A nanobody against bacterial small ribosomal subunit protein bS16

Target, bS16: MAVRIRLARIGGKKQPSYRIIVTDSENINLSNHLEQIGFYNPRAEKDNIKIDLAKYDNWIKKGAKPTETVATLIKALRRANPPA

Starting nanobody, numbered sequentially along the chain: QVQLQESGGGLVQAGGSLRLSCAASGGSSRLEAAGWFRQAPGKEREFVAASRRLSGSTYYADSVRGRFTISRDNAKNTVYLEMNSLKPEDTAVYYCAADTYLTNRELPRIDYDFWGQGTQVTVSS

Here is the predicted structure of the unmutated complex.
């Protein structure tokens, strides 16, 4: 079982937006996901990404593999929210 | 889903102190932003204080700045409000509010995702 964390498009071609979902890599139908853990709207100037980091971190610990796109988004969000 | 439970309210004389607690349960999620609101009878609910989990940054309403302190115990998933130098005007139901998503939204806002049921604080003269 190869668990991935990836974007799933929910917007139209002109206004794309995405869920951040956890899915089995053998499931080509993204509607059959294990869990949704966030949201991404590339056209928003602010608040364009939200993520439940507790769920993300737990899936990573269990061996889930994020796509390069998801990993880049999460890294950027963490940099914008530096720990004290 | 995360559920929030306030405690620590009660009756106190003016000039006194109280500490409110807000415990989160019902999930493994973190409180990425959390804060306190209050509502007196016949008034709109108003922002009191909030903090971010990661940066530790805080924001206070002007009416409570210098008298109230927000703090957190992230290991217990709990948020506190230490209220000092209480005035009769602080009498209200105090609500805990939180988001479990990490975002860049500002702290002083009314549209938090999760809310507690409230705890009564009464300050007598």
């Amino acid at each position: 079982m190869a668990v991935r964390i990836r974007l799933a498009r929910i917007g139209g071609k002109k206004q794309p937006s995405y869920r951040i979902i956890v899915t089995d890599s053998e499931n080509i139908n993204l509607s059959n996901h294990l869990e949704q853990i966030g949201f991404y709207n590339p056209r928003a100037e602010k608040d364009n990404i939200k993520i439940d980091l507790a769920k993300y971190d737990n899936w990573i610990k269990k061996g889930a593999k994020p796509t390069e796109t998801v990993a880049t988004l999460i890294k950027a969000l963490r940099r914008a929210n530096p720990p004290a | 889903q995360v559920q929030l439970q306030e405690s620590g309210g009660g009756l106190v004389q003016a000039g006194g102190s109280l500490r409110l607690s807000c415990a989160a349960s019902g999930g493994s999620s973190r409180l990425e932003a959390a804060g306190w609101f209050r509502q007196a009878p016949g008034k709109e609910r108003e922002f009191v204080a909030a903090s971010r989990r990661l940066s530790g940054s805080t924001y206070y309403a002007d009416s409570v700045r210098g008298r109230f302190t927000i703090s957190r115990d992230n290991a217990k998933n709990t948020v506190y409000l230490e209220m000092n130098s209480l005035k009769p005007e602080d009498t209200a139901v105090y609500y805990c509010a939180a988001d479990t998503y990490l975002t860049n939204r500002e702290l002083p806002r009314i549209d938090y995702d999760f809310w507690g049921q409230g705890t009564q604080v009464t300050v007598s003269s």

All structures and binding effects described here are computed predictions, and none comes from an experiment.

The first mutant carries Leu54Tyr in the binder's CDR2, and predicted binding is essentially unchanged. The leucine makes a backbone hydrogen bond with target Ala84. The tyrosine instead lies against target Leu53, Arg78 and Asn81, while binder Ser55 takes over the backbone bond. The added contact brings no clear gain, so the starting sequence remains the working design.

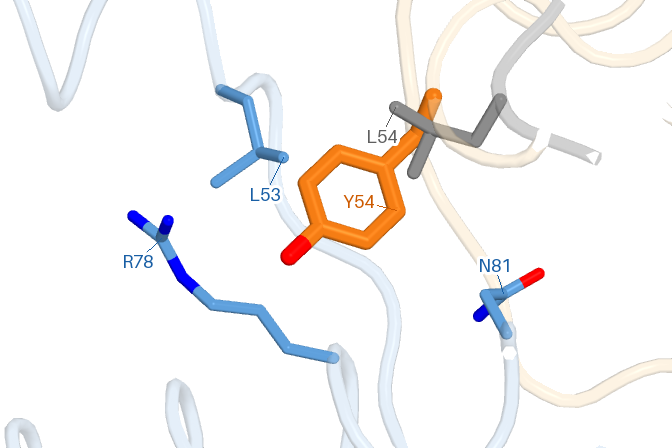
Leu54Tyr beside target Leu53, Arg78 and Asn81, with the old side chain gray, the new one orange and target residues blue. Dashes in these pictures mark polar contacts in a single prediction; the text goes by what most predictions agree on, which may be fewer bonds.

Leu102Ile, in CDR3, is expected to hurt. The binder's leucine pairs its backbone with the target strand at Ile51 and rests against target Leu53, Leu77 and Asn81, a largely hydrophobic patch. Isoleucine is just as greasy, so shape may matter here, but the mutant cannot be placed reliably enough to show how. Leucine stays.

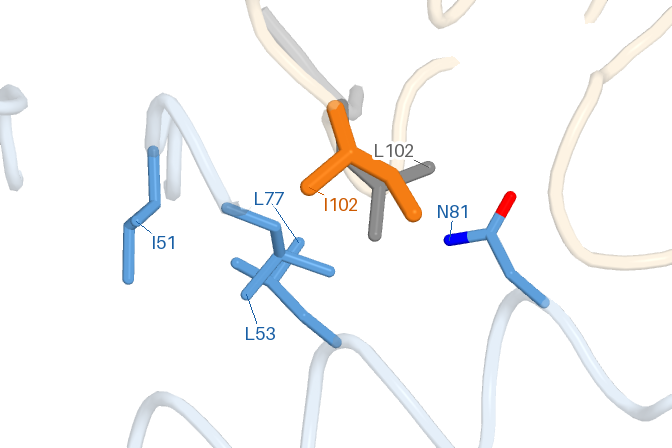
Leu102Ile with target Ile51, Leu53, Leu77 and Asn81.

Pairing Ser28Tyr in CDR1 with Ser55Gly in CDR2 has a strongly negative predicted effect. Both serines only graze the target, Ser28 at Ala54 and Ser55 at Pro82, Pro83 and Ala84. The mutant has no dependable binding geometry, and those light contacts do not explain the loss or identify its source.

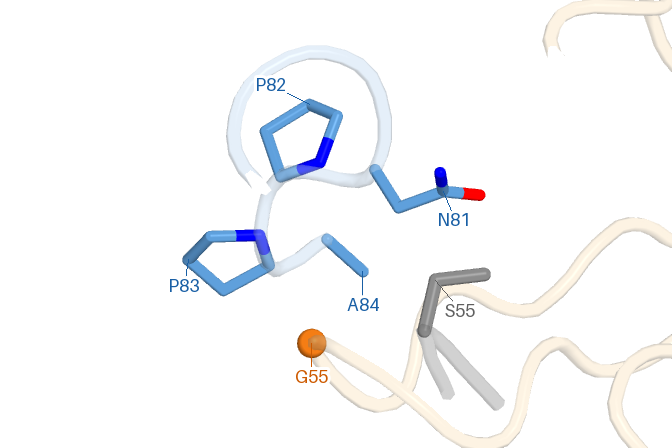
Ser55Gly near target Asn81, Pro82, Pro83 and Ala84.

With Arg105Gly in CDR3, predicted binding is improved. The arginine lies against target Asp47 and forms a salt bridge with it, whereas glycine hardly reaches that residue. Meanwhile, binder Asn104 gains contact with target Ile49 and a hydrogen bond to its backbone. Exposed salt bridges often contribute little, and glycine may let the loop settle closer to the strand. This mutant becomes the working design.

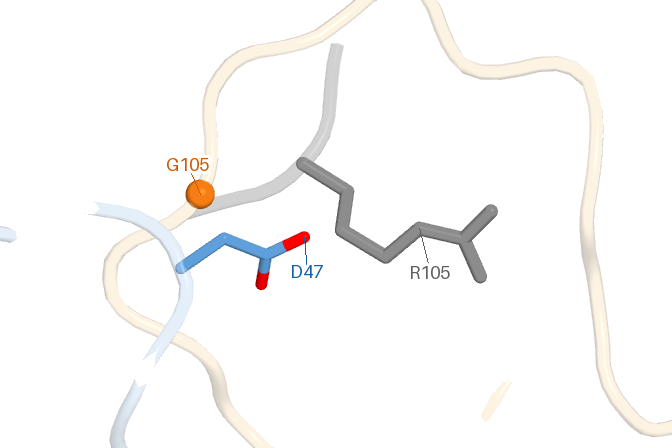
Arg105Gly next to target Asp47.

Ser29Tyr/Leu102Val, spanning CDR1 and CDR3, leaves predicted binding about the same and is not kept. The binder's Tyr29 loses the serine's faint contact with target Ala54. Val102 preserves the leucine's backbone bond to target Ile51 and its packing against Leu53, Leu77 and Asn81. Since valine, like isoleucine, branches next to the backbone, branching alone is unlikely to explain the Leu102Ile result.

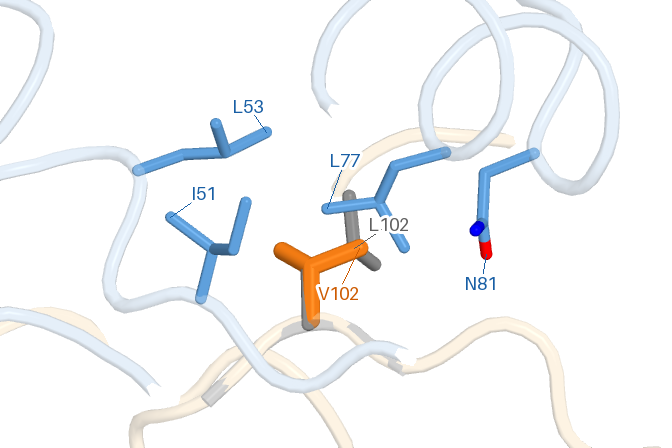
Leu102Val with target Ile51, Leu53, Leu77 and Asn81.

The predicted effect of Arg30Ser/Gly105Thr is negative. In CDR1, serine gives up the arginine's salt bridge to target Asp57 and most of its contact with Ala54. In CDR3, Thr105 hydrogen-bonds to target Asp47, which also engages binder Thr103 and Arg109 but loses its contacts with binder Asn104. Either substitution could be responsible, and the new polar contacts evidently do not compensate.

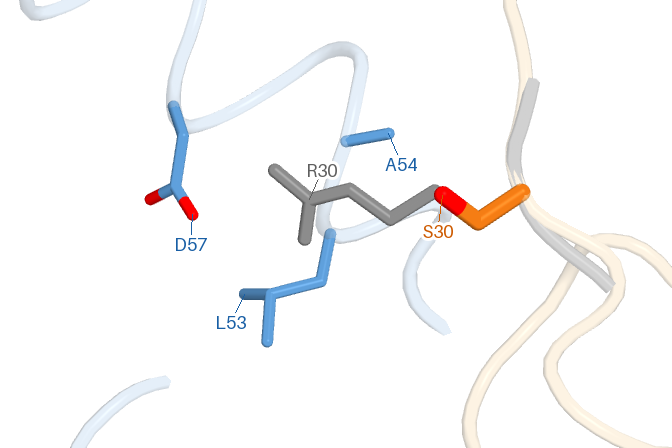
Arg30Ser near target Leu53, Ala54 and Asp57.

Glu32Pro/Tyr101Phe is expected to hurt badly. In the working design, Glu32 of CDR1 just brushes target Leu53, while Tyr101 of CDR3 lies across target Lys50, Ile51 and Asp52. The mutant yields no trustworthy arrangement. Proline restricts the backbone and phenylalanine removes a hydroxyl, but this pair cannot tell us which matters.

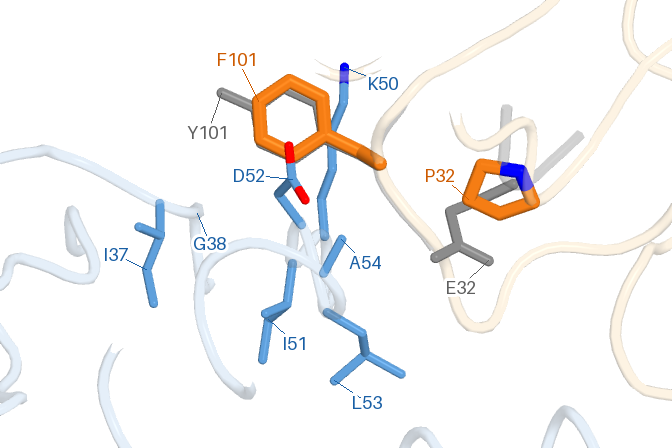
Tyr101Phe and Glu32Pro with target Ile37, Gly38 and Lys50 through Ala54.

Predicted binding is sharply reduced by Tyr101Gln/Thr103Arg, both in CDR3. Glutamine removes the ring covering target Lys50, Ile51 and Asp52. Arginine replaces a threonine that touches target Lys50 and hydrogen-bonds through its backbone to Asn81. Losing the ring or putting a positive charge near the lysine could each be costly, though the mutant's placement is too uncertain to say.

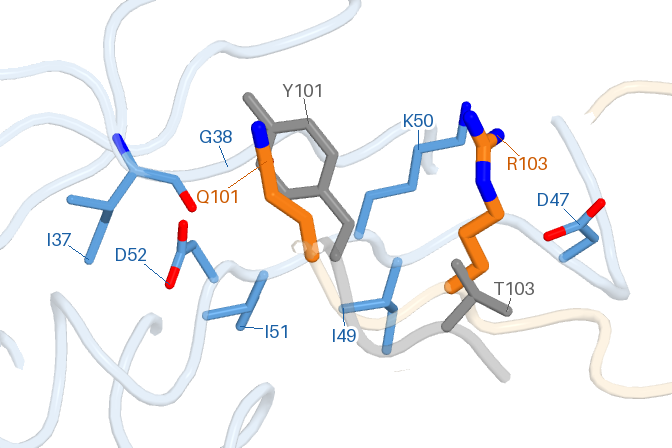
Tyr101Gln/Thr103Arg laid onto the working design's pose, with target residues including Asp47, Lys50, Ile51 and Asp52.

Leu54Tyr/Arg109Asn has a positive predicted effect. The binder's Tyr54 again spreads over target Leu53, Arg78 and Asn81, and binder Ser55 contacts Asn81 and inherits the backbone bond to Ala84. In CDR3, asparagine removes a positive charge that sat close to target Lys50. Relief of that repulsion is a plausible contributor, since Leu54Tyr alone made no difference earlier, but Arg109Asn is not tested separately. Both substitutions enter the working design.

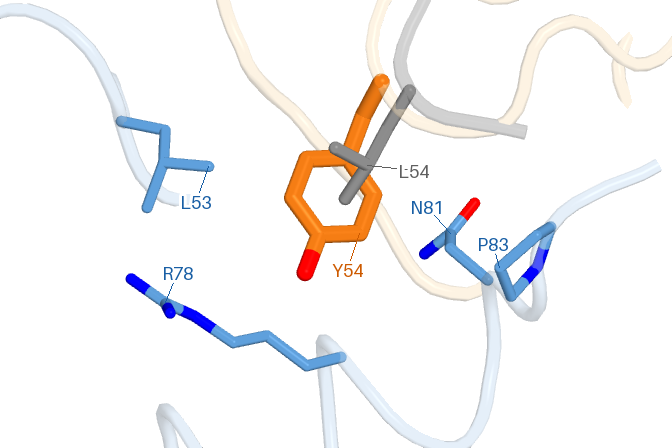
Leu54Tyr against target Leu53, Arg78, Asn81 and Pro83.

Tyr101Phe on its own leaves predicted binding effectively unchanged. Either ring on the binder covers target Phe39, Lys50, Ile51 and Asp52, so the hydroxyl appears dispensable. This points to proline as the likelier problem in Glu32Pro/Tyr101Phe, although the surrounding sequence has changed since then. The working design keeps its tyrosine.

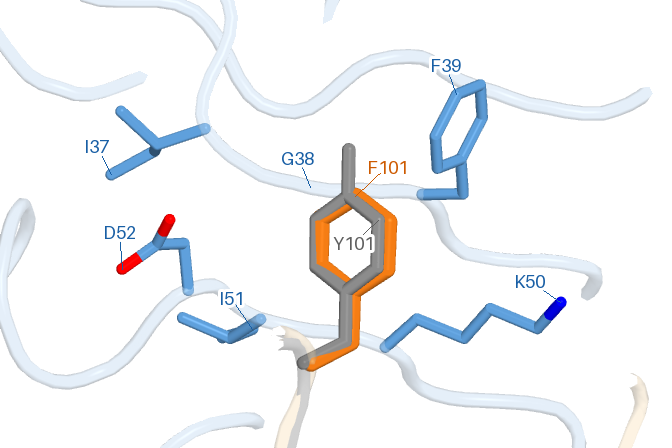
Tyr101Phe with target Ile37, Gly38, Phe39, Lys50, Ile51 and Asp52.

Arg30Ala/Asp111Lys is expected to help. The binder's Arg30 by now only leans on target Ala54, and alanine reduces even that contact. Position 111, in CDR3, has no persistent target contact with either side chain. Elsewhere, binder Tyr54 gains a hydrogen bond to target Arg78, and binder Leu102 and Asn104 gain packing against target Leu53 and Leu77 respectively, though Asn104 loses a backbone pairing with target Ile49. The benefit seems indirect and cannot be assigned to one substitution. Both are carried forward.

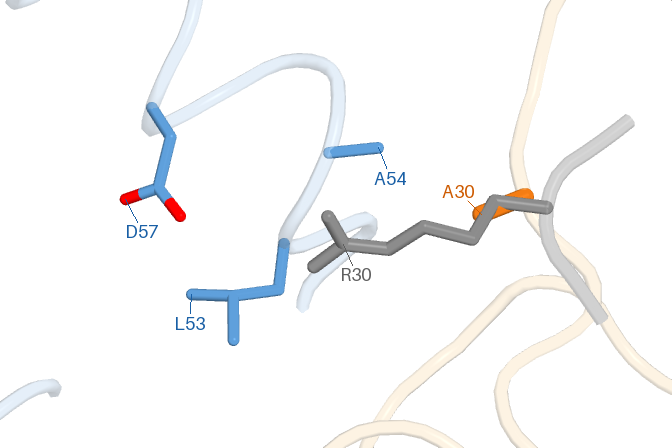
Arg30Ala near target Leu53, Ala54 and Asp57.

For Arg52Tyr/Gly56Ala, both in CDR2, the predicted effect is strongly negative. Tyrosine still touches target Asn81 but lacks the arginine's hydrogen bond to it, while alanine, like glycine, only skims target Ala84. The binder's Leu102 and Asn104 also lose their packing against target Leu53 and Leu77, suggesting that a disturbance in CDR2 can spread to CDR3.

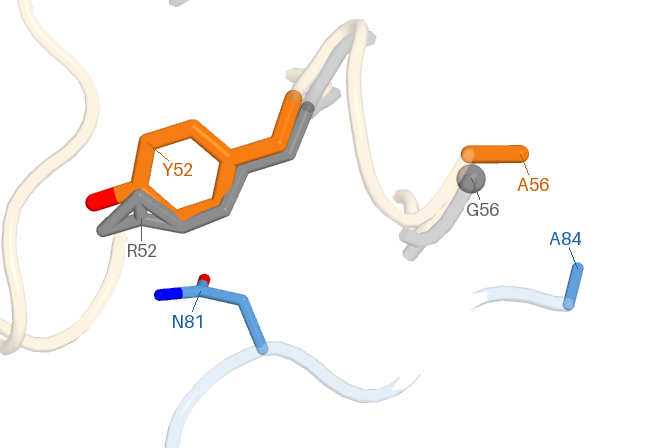
Arg52Tyr and Gly56Ala beside target Asn81 and Ala84.

Tyr54Leu/Gly105Thr reduces predicted binding. Leucine takes back the backbone bond to target Ala84 from binder Ser55 but gives up the tyrosine's contacts with target Leu53, Arg78 and Asn81. Binder Arg52 and Ser55 also let go of Asn81. Thr105 again hydrogen-bonds to target Asp47, and again the design fares worse, though in both cases a second substitution may be responsible.

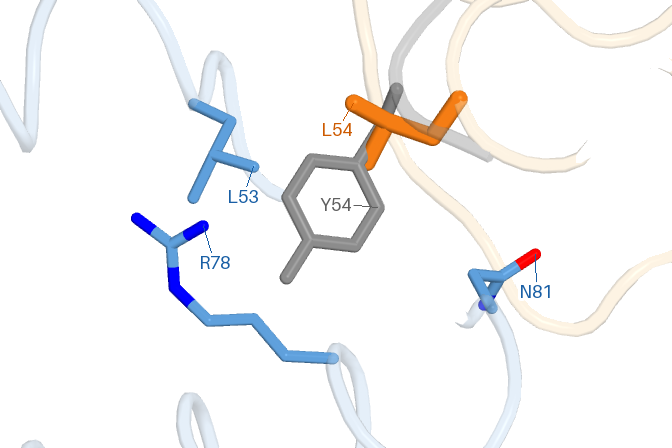
Tyr54Leu with target Leu53, Arg78 and Asn81.

A large drop in predicted binding follows Ser55Arg/Ile110Pro. The binder's Arg55 reaches the backbone of target Asn81 and lies on Pro83, but the serine's backbone bond to Ala84 is gone. In CDR3, proline loses the isoleucine's marginal contact with target Asp47, and binder Asn104 comes off target Leu77. The missing backbone bond or a stiffened CDR3 could each contribute.

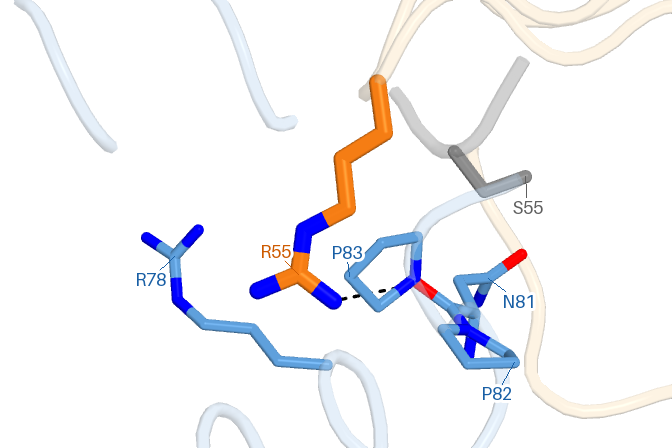
Ser55Arg near target Arg78, Asn81, Pro82 and Pro83.

Ser29Arg/Ser55Leu is also expected to hurt considerably. The binder's Arg29 turns a hydrogen bond with target Asp52 into a salt bridge, but brings its charge close to target Lys55. Binder Leu55 rests on target Pro83 and loses the serine's contacts with Asn81 and Ala84. Both larger replacements at binder position 55 forfeit the same backbone bond, which suggests limited room there, although neither is tested alone.

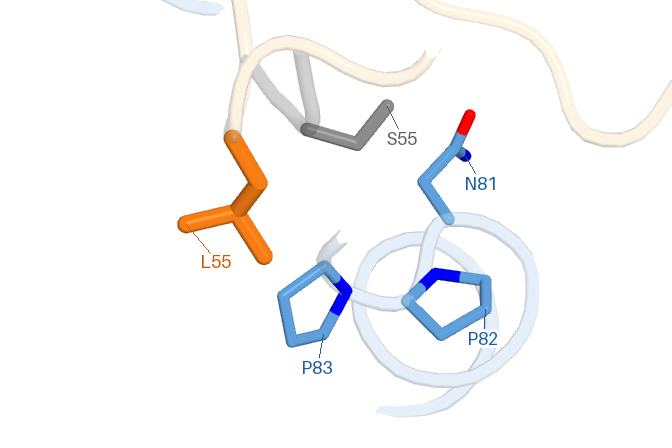
Ser55Leu near target Asn81, Pro82 and Pro83.

With Glu32Tyr/Thr103Leu, predicted binding is greatly reduced. The binder's Glu32 sits at the edge of target Leu53 and Ala54, and its Thr103 contacts target Lys50 and Asn81. Both replacements are bulkier and less polar, and might crowd the interface or reshape the loops. No reliable complex emerges to confirm either idea.

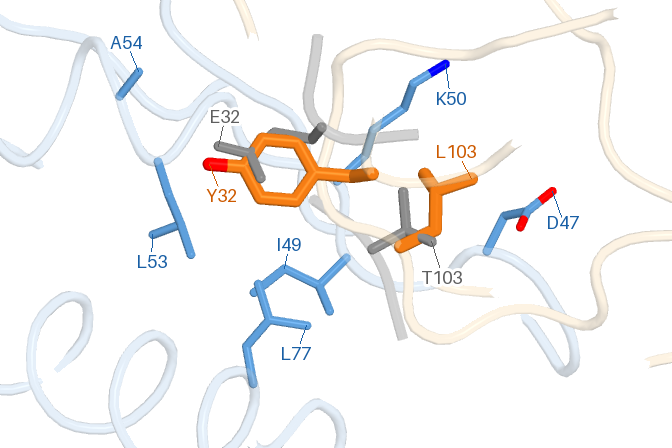
Thr103Leu and Glu32Tyr with target Asp47, Ile49, Lys50, Leu53, Ala54 and Leu77.

The CDR1 pair Ala30Met/Glu32Val has a markedly negative predicted effect. Methionine makes no more contact with target Ala54 than alanine does, and valine loses the glutamate's light touch on target Leu53 and Ala54. Binder Tyr54 also pulls away from target Arg78 and Asn81. Every mutant replacing Glu32 fares badly, so it may support the binder's loops, although each carries a second substitution.

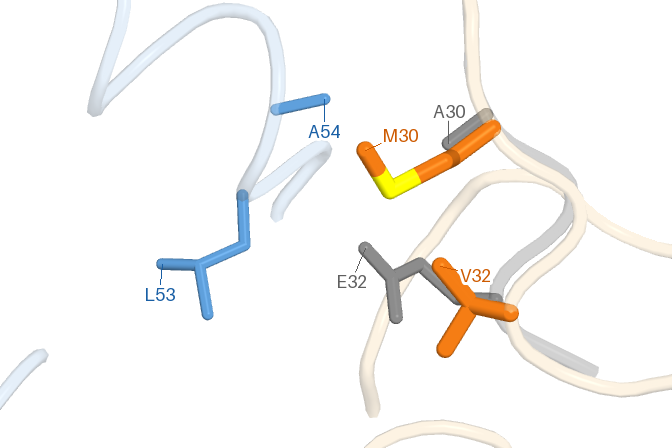
Ala30Met and Glu32Val beside target Leu53 and Ala54.

Tyr54Arg/Tyr101Gly is expected to hurt severely. The binder's Arg54 places a positive charge near target Arg78, where tyrosine packed and hydrogen-bonded. Gly101 leaves target Phe39, Lys50, Ile51 and Asp52 largely uncovered. A new salt bridge from binder Asp99 to target Lys50 and new hydrogen bonds from binder Thr103 do not rescue the design. Repulsion and lost aromatic packing are both plausible causes.

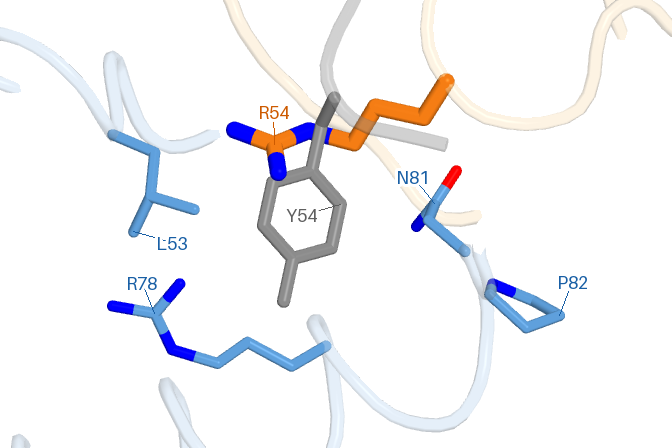
Tyr54Arg with target Leu53, Arg78, Asn81 and Pro82.

Gly56Ala alone reduces predicted binding substantially. The binder's alanine presses against target Ala84, which glycine only skims, so the contacts offer no obvious explanation. Glycine can adopt backbone angles that strain other residues, and CDR2 may need that freedom. This substitution could account for the Arg52Tyr/Gly56Ala result by itself, leaving the importance of Arg52 unresolved.

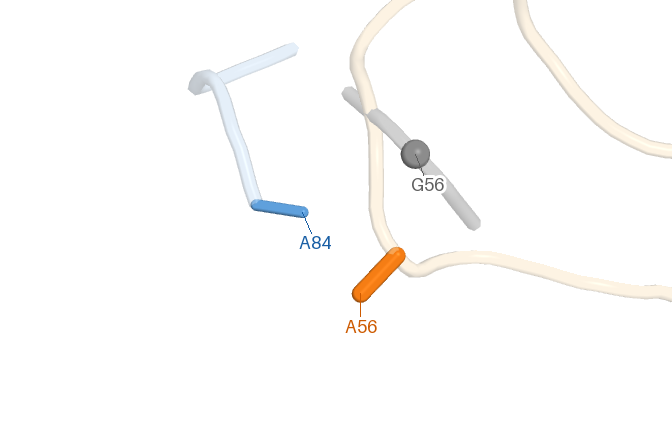
Gly56Ala beside target Ala84, with the old binder laid onto the new pose.

The best design overall is therefore the working design, carrying Arg30Ala/Leu54Tyr/Arg105Gly/Arg109Asn/Asp111Lys. Its predicted binding is much improved over the start, and its interface is modelled with confidence.

Final nanobody: QVQLQESGGGLVQAGGSLRLSCAASGGSSALEAAGWFRQAPGKEREFVAASRRYSGSTYYADSVRGRFTISRDNAKNTVYLEMNSLKPEDTAVYYCAADTYLTNGELPNIKYDFWGQGTQVTVSS

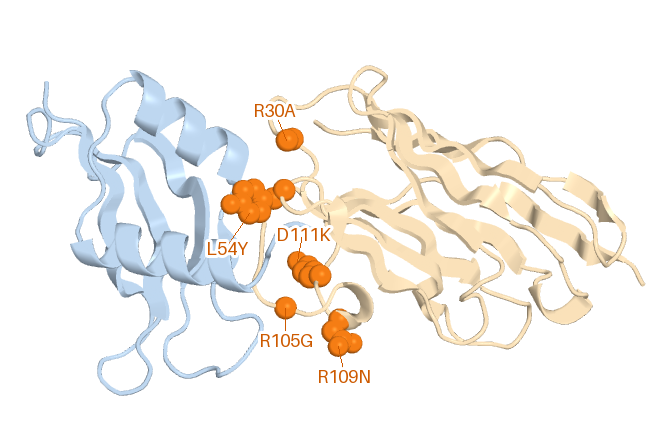
The whole final complex, with the target pale blue, the binder pale orange and side chains that differ from the start shown as orange spheres.

The predictions favor a binder whose CDR3 runs along the target strand from Ile49 to Ile51. Binder position 101 suits an aromatic ring, tyrosine or phenylalanine, over target Phe39, Lys50, Ile51 and Asp52. Position 102 pairs its backbone with target Ile51 and suits leucine, or possibly valine, against Leu53, Leu77 and Asn81. Binder Thr103 touches target Lys50 and Asn81, while binder Asn104 hydrogen-bonds along target Asp47 to Ile49 and reaches Leu77. Glycine is preferred at binder position 105.

In CDR2, the favored arrangement has Tyr54 against target Leu53, Arg78 and Asn81, Arg52 hydrogen-bonded to target Asn81, a small serine at 55 pairing with target Ala84, and glycine at 56. CDR1 contributes lightly, through Ser29 to target Asp52, and does well with alanine at 30.

The clearest substitutions to avoid are Gly56Ala and Leu102Ile. Evidence from paired substitutions also argues against replacing binder Glu32, enlarging binder positions 55 or 103, removing the ring at 101, or placing positive charge near target Lys50, Lys55 or Arg78. Extra polar contacts with target Asp47 bring no evident predicted benefit.